# Single-residue changes in a nanobody designed against a Frankia PAS domain-containing protein

The target was a PAS domain-containing protein from unclassified Frankia.

Target sequence: MEPFTVVVADTEGVVRSWDTEAESLFGHPANKIVGSTLDVIIPEAYREAHWTAFRALMSGATADEPSERGAVVLPVQCHDGSLRPTGVRLMLLRDPWGRPVGAAAVFTSPDAAPEGAEPLPEL

Starting nanobody, numbered sequentially: QVQLQESGGGLVQAGGSLRLSCAASGSSFFTIETGWYRQAPGKQRELLASIMLFGVRSYADSVKDRFTISRDNAKNTVYLQINSLKPEDTAVYYCNSRRLSRSGTVYDYWGQGTQVTVSS

Predicted complex (target, then binder):
Amino acid sequence: MEPFTVVVADTEGVVRSWDTEAESLFGHPANKIVGSTLDVIIPEAYREAHWTAFRALMSGATADEPSERGAVVLPVQCHDGSLRPTGVRLMLLRDPWGRPVGAAAVFTSPDAAPEGAEPLPEL
Amino acid sequence: QVQLQESGGGLVQAGGSLRLSCAASGSSFFTIETGWYRQAPGKQRELLASIMLFGVRSYADSVKDRFTISRDNAKNTVYLQINSLKPEDTAVYYCNSRRLSRSGTVYDYWGQGTQVTVSS
């Protein structure tokens, strides 16, 4: 199986999980990024748009159907400031009573796509 | 460079409906947000609806029960369905696409607009 990383954030967008694959892929050390907001991986140019969408999701806004919502190429800001195009699938996280507790995103290299996979949307 | 072309406007009686289309051509690195705006003569341009990251949709309160934004990725086109039209909806309707370049610069692309005229 190709490497992947899962990044977990709480309802405020504070990073709660950042593994060694995420460190290798993006360069942010876990001891610096855990406890910080997702701002550190979001290019400044679209932080406002990201937070508008994130807060809407945490408040129960309607998103695309599961087949449409998760798989996209996003620019991730690496520790050195460079932008790394990254395949991303997002999952809303809920506690056992259905209350939102955050979100998980599965990140993988665009080069890890299985043979015959359809391209991720860029529109 | 990205070019946007709106279509689907026209003259319609009050209570009627139109479907506006915004077709994109060209290429960019990443689409941040695509939205529909309108501007009546002498008024400021007004945001009506947008599709944001992760497909999250947002609507202005004044239109949220009557207008629907949607997207067809295969056609590179965003639509605005505008229902129960009133004379005060008369305006030029524009689409906007905010795009991120590989260099990290945000560009706003606008179409030429399509006129919607609602008669009573």
């Amino acid at each position: 199986m190709e490497p992947f990383t899962v990044v977990v954030a709480d309802t405020e967008g504070v990073v709660r999980s950042w593994d060694t694959e995420a460190e290798s892929l993006f360069g942010h050390p876990a001891n610096k990024i855990v406890g910080s907001t997702l701002d550190v991986i979001i290019p400044e140019a679209y932080r406002e748009a990201h937070w508008t969408a994130f807060r809407a999701l945490m408040s129960g806004a309607t998103a695309d159907e599961p087949s449409e919502r998760g798989a996209v190429v996003l620019p991730v800001q690496c520790h050195d400031g460079s932008l790394r195009p990254t395949g991303v699938r997002l999952m809303l996280l809920r506690d056992p009573w259905g209350r939102p507790v955050g979100a998980a995103a599965v990140f993988t290299s665009p080069d890890a796509a299985p043979e015959g996979a359809e391209p991720l949307p860029e529109l | 460079q990205v070019q946007l072309q709106e279509s689907g406007g026209g003259l319609v009686q009050a209570g009627g409906s139109l479907r506006l289309s915004c077709a994109a051509s060209g290429s960019s690195f990443f689409t941040i947000e695509t939205g529909w705006y309108r501007q009546a003569p002498g008024k400021q341009r007004e945001l009506l609806a947008s599709i944001m990251l992760f497909g999250v949709r947002s609507y202005a309160d004044s239109v949220k029960d009557r207008f629907t934004i949607s997207r067809d990725n295969a056609k590179n086109t965003v639509y605005l369905q505008i229902n129960s039209l009133k004379p005060e909806d008369t305006a030029v309707y524009y689409c906007n696409s905010r795009r991120l370049s590989r260099s990290g610069t945000v560009y706003d692309y606008w179409g030429q607009g399509t006129q919607v005229t609602v008669s009573s």

All structures and binding outcomes described here were computed, not measured.

## Candidate 1: p.Val106Ile

The change p.Val106Ile was predicted to be roughly neutral. In the binder's CDR3, Val106 had rested against target Ala45, which the larger isoleucine only grazed. New contacts elsewhere brought no evident benefit, and the starting design remained the incumbent.

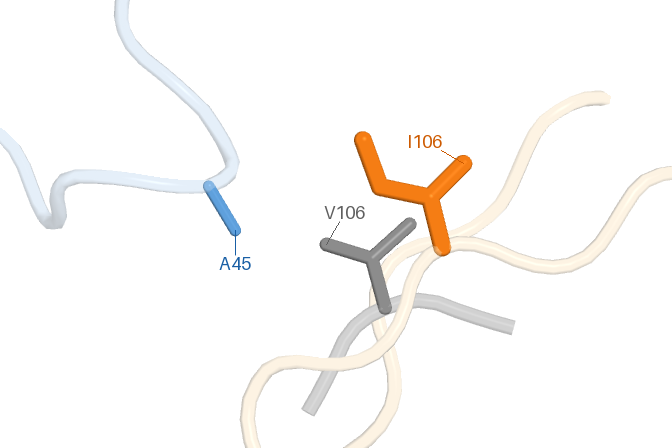
Binder change p.Val106Ile beside target Ala45, with the old side chain gray, the new one orange and the target residue blue. The close-ups each come from a single predicted structure, whose polar contacts are dashed; a bond that most other predictions lack is treated as absent in the text.

## Candidate 2: p.Phe54Ser

The binder with p.Phe54Ser was a far weaker predicted hit than the incumbent. Phe54, in CDR2, had packed against target Leu74 and Leu90, both on strands, whereas the serine variant could not be placed reliably. A small, polar side chain probably could not cover this hydrophobic surface. Phenylalanine was retained.

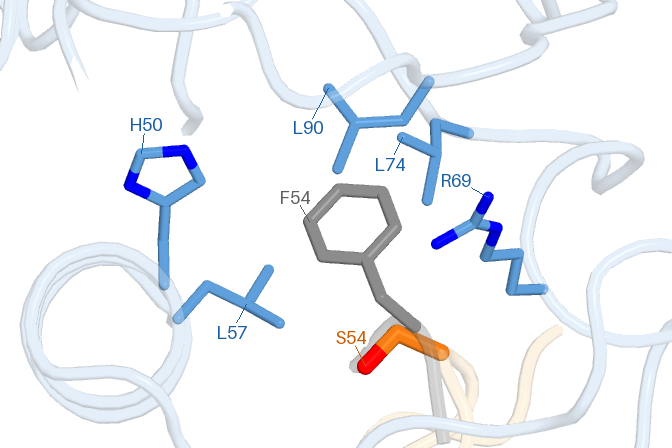
Change p.Phe54Ser, superposed on the earlier pose, with target His50, Leu57, Arg69, Leu74 and Leu90.

## Candidate 3: p.Arg102Asn

If tested, p.Arg102Asn would be expected to come out level with the incumbent. Arg102, in CDR3, had only brushed target Leu83 and Pro85, and asparagine kept a marginal contact with Leu83. The positive charge therefore seemed dispensable at this peripheral site. The change was not adopted.

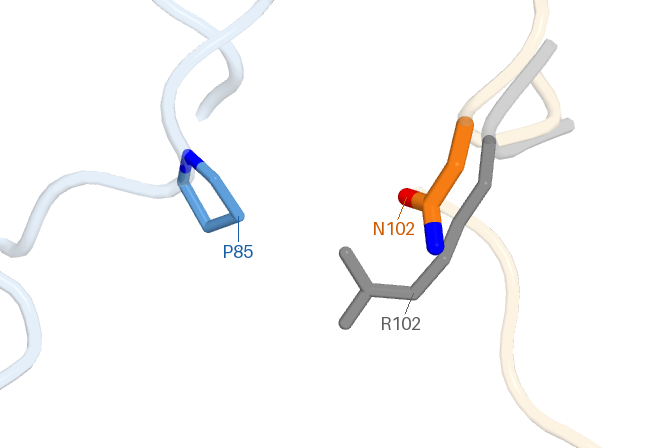
Change p.Arg102Asn beside target Pro85.

## Candidate 4: p.Met52Leu

Calculations indicated that p.Met52Leu favored complex formation, and this candidate became the incumbent. Met52, in CDR2, had lain against Thr52 in a target helix; leucine touched target Thr52 and Ala53 only lightly. Its neighbors gained contacts, however: binder Leu53 with target Ala49, and binder Phe54 with target His50 and Gly70. The shorter, less flexible side chain may have let the loop settle closer.

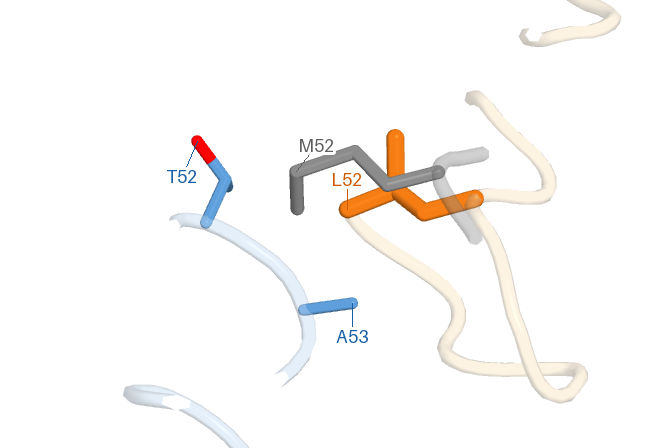
Change p.Met52Leu beside target Thr52 and Ala53.

## Candidate 5: p.Phe54Ile

The sequence containing p.Phe54Ile was predicted to bind far more loosely and was discarded. The incumbent's Phe54 sat among target His50, Leu57, Gly70, Val72, Leu74 and Leu90, but isoleucine yielded no dependable binding geometry. Together with the serine result, this suggested that hydrophobicity alone was insufficient and that the site needed the ring's reach or flat shape.

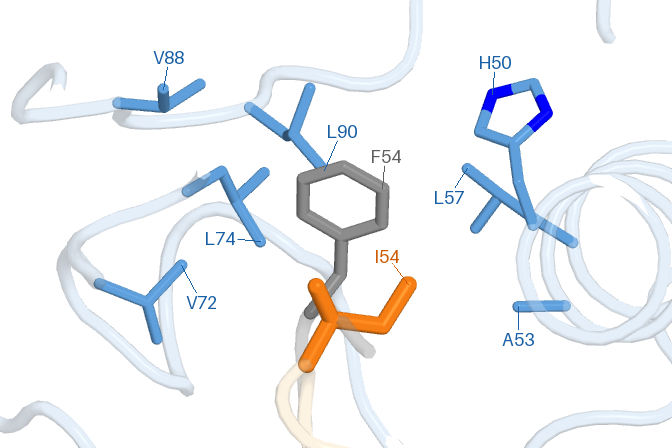
Change p.Phe54Ile among target His50, Ala53, Leu57, Val72, Leu74, Val88 and Leu90.

## Candidate 6: p.Gly55Pro

Predicted affinity went down with p.Gly55Pro, so glycine was kept. This CDR2 residue had skimmed target Ala63, Asp64 and Glu68, while proline skimmed Glu68 and Arg69. The binder shifted, separating its Phe54 from target Gly70 and Leu74, and its Val56 from target Leu57. Proline's constrained backbone may have distorted the loop carrying these hydrophobic residues.

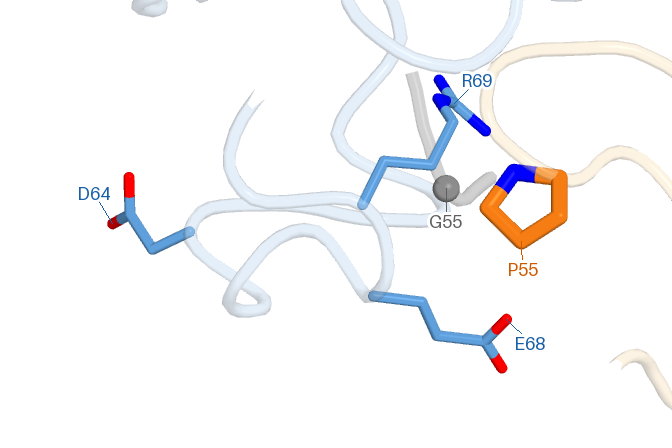
Change p.Gly55Pro near target Asp64, Glu68 and Arg69.

## Candidate 7: p.Phe30Leu

As modelled, p.Phe30Leu was probably a neutral change, and it was not carried forward. Phe30, in CDR1, had contacted target Leu74 and Pro75; leucine kept Leu74 and exchanged Pro75 for Leu123. A backbone hydrogen bond also formed between binder Arg57 and target Thr62. The gains and the loss apparently balanced.

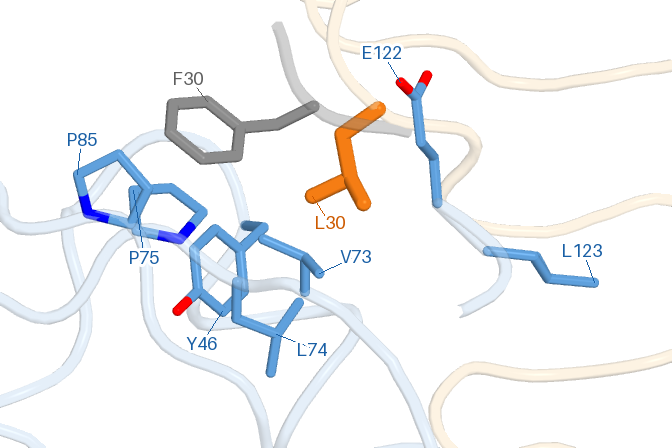
Change p.Phe30Leu with target residues including Leu74, Pro75 and Leu123.

## Candidate 8: p.Arg102Leu

The binder with p.Arg102Leu was predicted to be comparable to the incumbent, which stayed in place. Arg102 had no persistent target contact in this background, whereas leucine packed against target Leu83 and Pro85. Binder Asn76 gained a hydrogen bond to the backbone of target Leu123, and binder Phe54 lost target Gly70. Extra hydrophobic contact at this edge seemed to offer little net benefit.

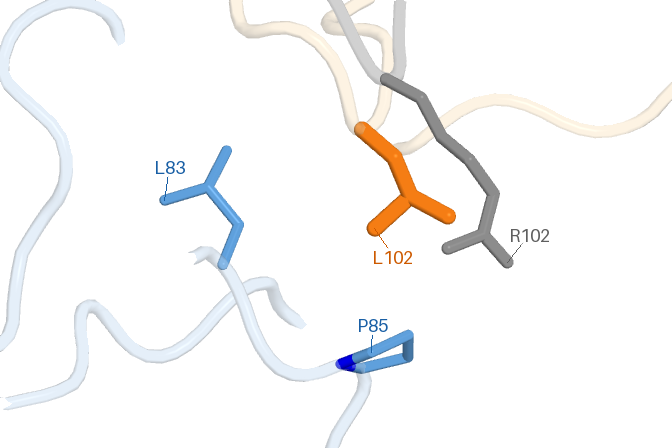
Change p.Arg102Leu beside target Leu83 and Pro85.

## Candidate 9: p.Phe30Tyr

The p.Phe30Tyr candidate was expected to come out ahead of the incumbent, and replaced it. Binder Phe30 had met target Leu74 and Pro75, whereas tyrosine lay against the target's C-terminal Glu122 and Leu123. Binder Leu52 also engaged target Thr52, while binder Phe54 lost target Gly70. Tyrosine preserved the ring and added a hydroxyl, which may have suited the more polar terminus, although no hydrogen bond from it was identified.

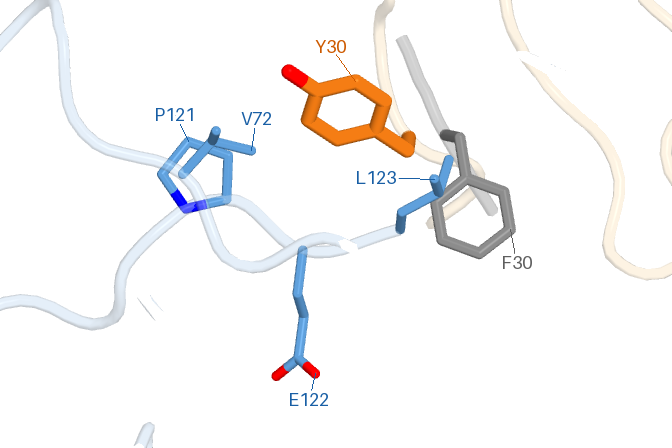
Change p.Phe30Tyr, with the old binder superposed on the new pose, near target Val72, Pro121, Glu122 and Leu123.

## Candidate 10: p.Val106Ile

Calculations on the new incumbent indicated that p.Val106Ile was neutral toward complex formation. Both side chains made only glancing contact with target Ala45, so the added carbon apparently had little to bury against. Binder Asn73 gained contact with target Pro121 to no evident effect, and valine was retained.

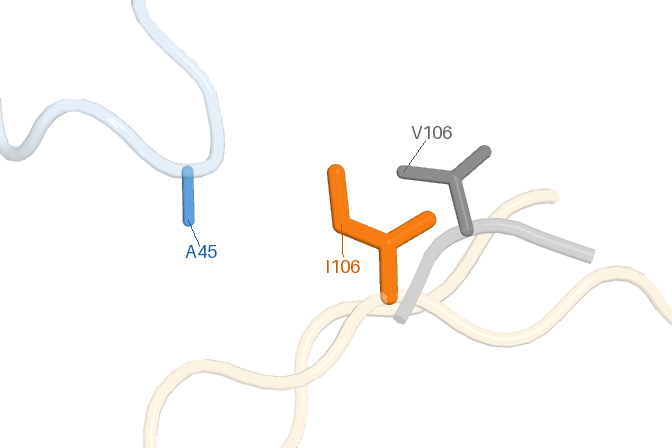
Change p.Val106Ile beside target Ala45.

## Candidate 11: p.Gly55Thr

The sequence containing p.Gly55Thr was modelled as binding far more loosely and was dropped. Binder Gly55 had lightly touched target Ala63, Asp64, Arg69 and Gly70; threonine grazed Ala53 and Asp64 in a displaced pose. CDR1 gained contacts with target Tyr46 and Leu74, but binder Tyr30 lost target Glu122 and binder Phe54 lost target His50. Like proline, threonine probably lacked the small size or backbone freedom that this position required.

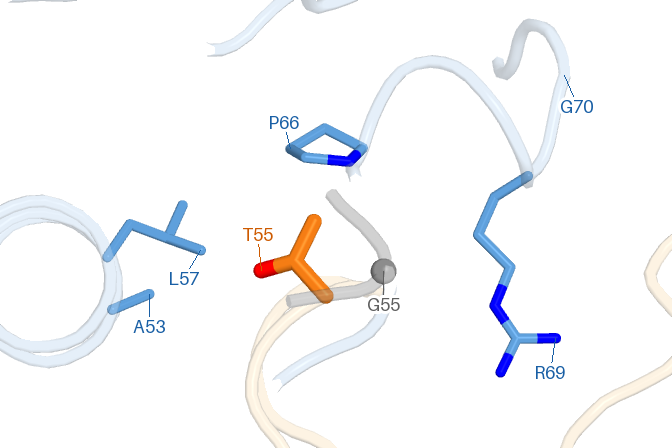
Change p.Gly55Thr near target Ala53, Leu57, Pro66, Arg69 and Gly70.

## Candidate 12: p.Arg98Glu

Computed affinity fell with p.Arg98Glu, and arginine was kept. Neither residue at this CDR3 position contacted the target consistently. Elsewhere, binder Tyr30 lost target Glu122, while binder Thr31 and Asn73 gained contacts with target Tyr46 and Pro121, respectively. These exchanges did not clearly explain the decline, although charge reversal may have been unfavorable against an acidic target.

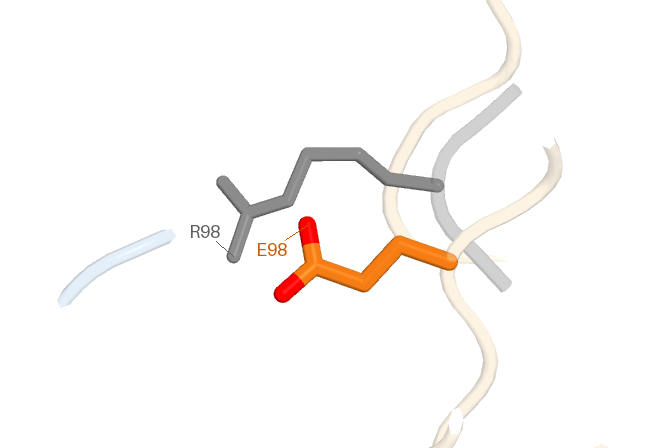
Change p.Arg98Glu, with no target residue near enough to be drawn.

## Candidate 13: p.Ser27Asn

The change p.Ser27Asn was predicted to make little difference and was not adopted. Neither polar residue at this CDR1 position held a stable target contact. Binder Tyr30 exchanged target Glu122 for Leu74, and binder Leu52 lost target Thr52, with no apparent net cost.

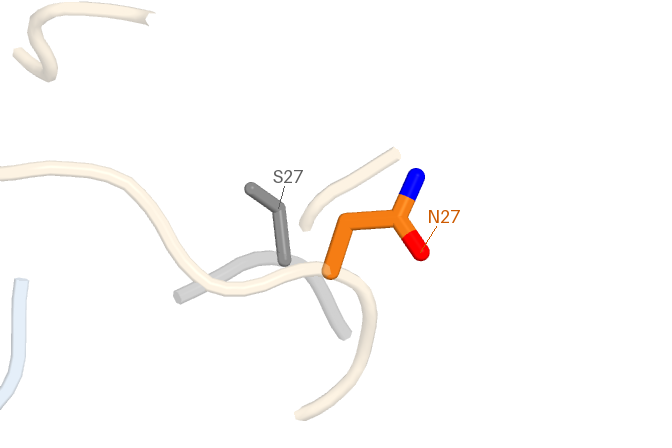
Change p.Ser27Asn, with the old binder superposed on the new pose and no target residue within drawing range.

## Candidate 14: p.Thr31Ile

The binder with p.Thr31Ile was a weaker predicted hit than the incumbent and was set aside. In this background, neither threonine nor isoleucine at this CDR1 position engaged the target steadily, so the contacts left the result unexplained. Replacing a hydroxyl with hydrophobic bulk might have affected the loop's shape or solvation.

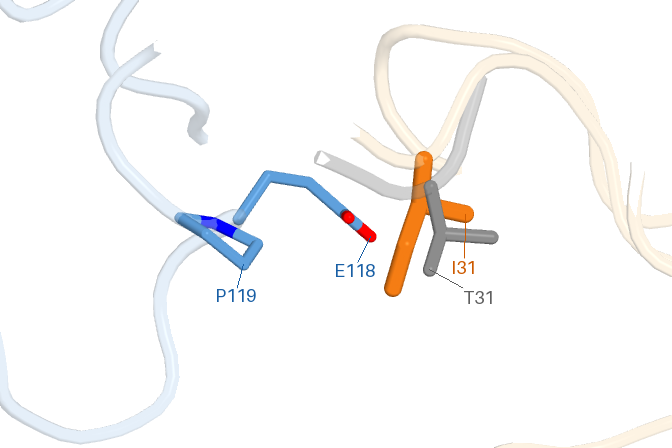
Change p.Thr31Ile near target Glu118 and Pro119.

## Candidate 15: p.Ile32Leu

If tested, p.Ile32Leu would be expected to outperform the incumbent, and it was carried forward. Ile32, in CDR1, had packed against target Ala49; leucine reached both Ala49 and Tyr46. Binder Tyr30 traded target Glu122 for Leu74, and binder Asn73 gained target Pro121. Moving the side-chain branch away from the backbone plausibly improved the fit against target Tyr46 without adding volume.

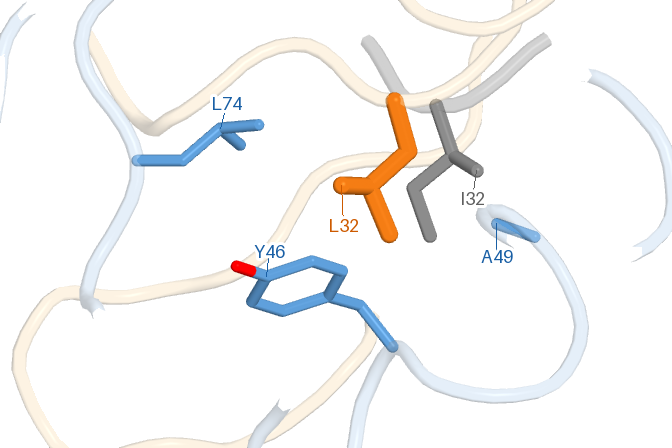
Change p.Ile32Leu beside target Tyr46, Ala49 and Leu74.

## Candidate 16: p.Leu53Arg

Calculations indicated that p.Leu53Arg disfavored complex formation, and leucine was retained. Leu53, in CDR2, had bridged target Tyr46, His50 and Leu74; arginine lost Tyr46, and the binder moved. Binder Leu32 and Glu33 gained contacts, but binder Tyr30 left target Leu74 and Pro75, and binder Phe54 left target His50. A long, charged side chain probably fitted poorly into this largely nonpolar site.

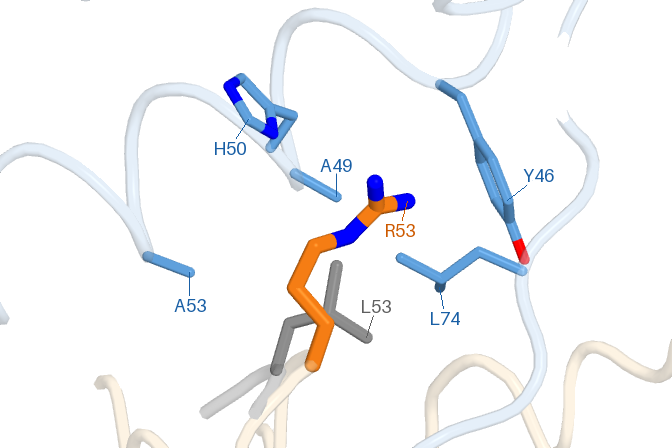
Change p.Leu53Arg among target Tyr46, Ala49, His50, Ala53 and Leu74.

## Final design: p.Phe30Tyr, p.Ile32Leu and p.Met52Leu

The best design combined these three changes. It was predicted to bind far better than the starting nanobody, and its interface was modelled with confidence.

Final sequence: QVQLQESGGGLVQAGGSLRLSCAASGSSFYTLETGWYRQAPGKQRELLASILLFGVRSYADSVKDRFTISRDNAKNTVYLQINSLKPEDTAVYYCNSRRLSRSGTVYDYWGQGTQVTVSS

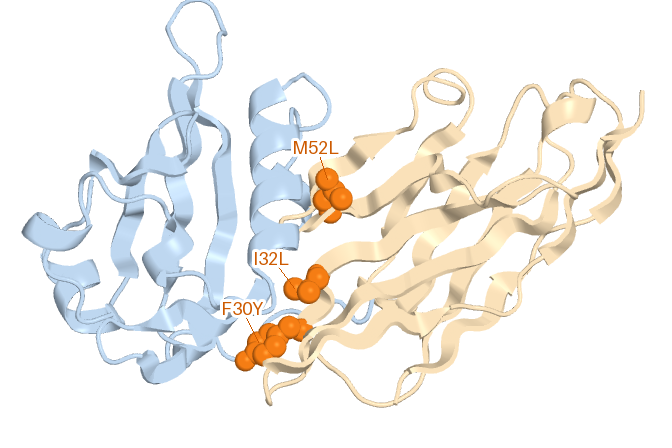
The final complex, with the target pale blue, the binder pale orange and side chains differing from the start shown as orange spheres.

The predictions favored a hydrophobic CDR2 spanning the target's helical and strand surfaces. At its center were an aromatic Phe54, against target His50, Val72, Leu74, Val88 and Leu90, and a nonpolar Leu53, against target Tyr46, His50 and Leu74. Flanking them, leucine was preferred to methionine at binder position 52, and glycine to either alternative at 55.

In CDR1, the predictions favored leucine at 32, against target Tyr46 and Ala49, and tyrosine at 30. That tyrosine finally lay on target Val73, Leu74 and Pro75, so its advantage could not be tied to one partner. Binder Val56 and Leu100 and several contacts with the target's C-terminus also contributed to the interface, but the side-chain preferences there were largely unexplored.

The changes at binder positions 27, 102 and 106 offered no predicted gain. The predictions argued against removing the ring at 54, enlarging or constraining Gly55, placing arginine at 53, reversing the charge at 98 and replacing Thr31 with isoleucine.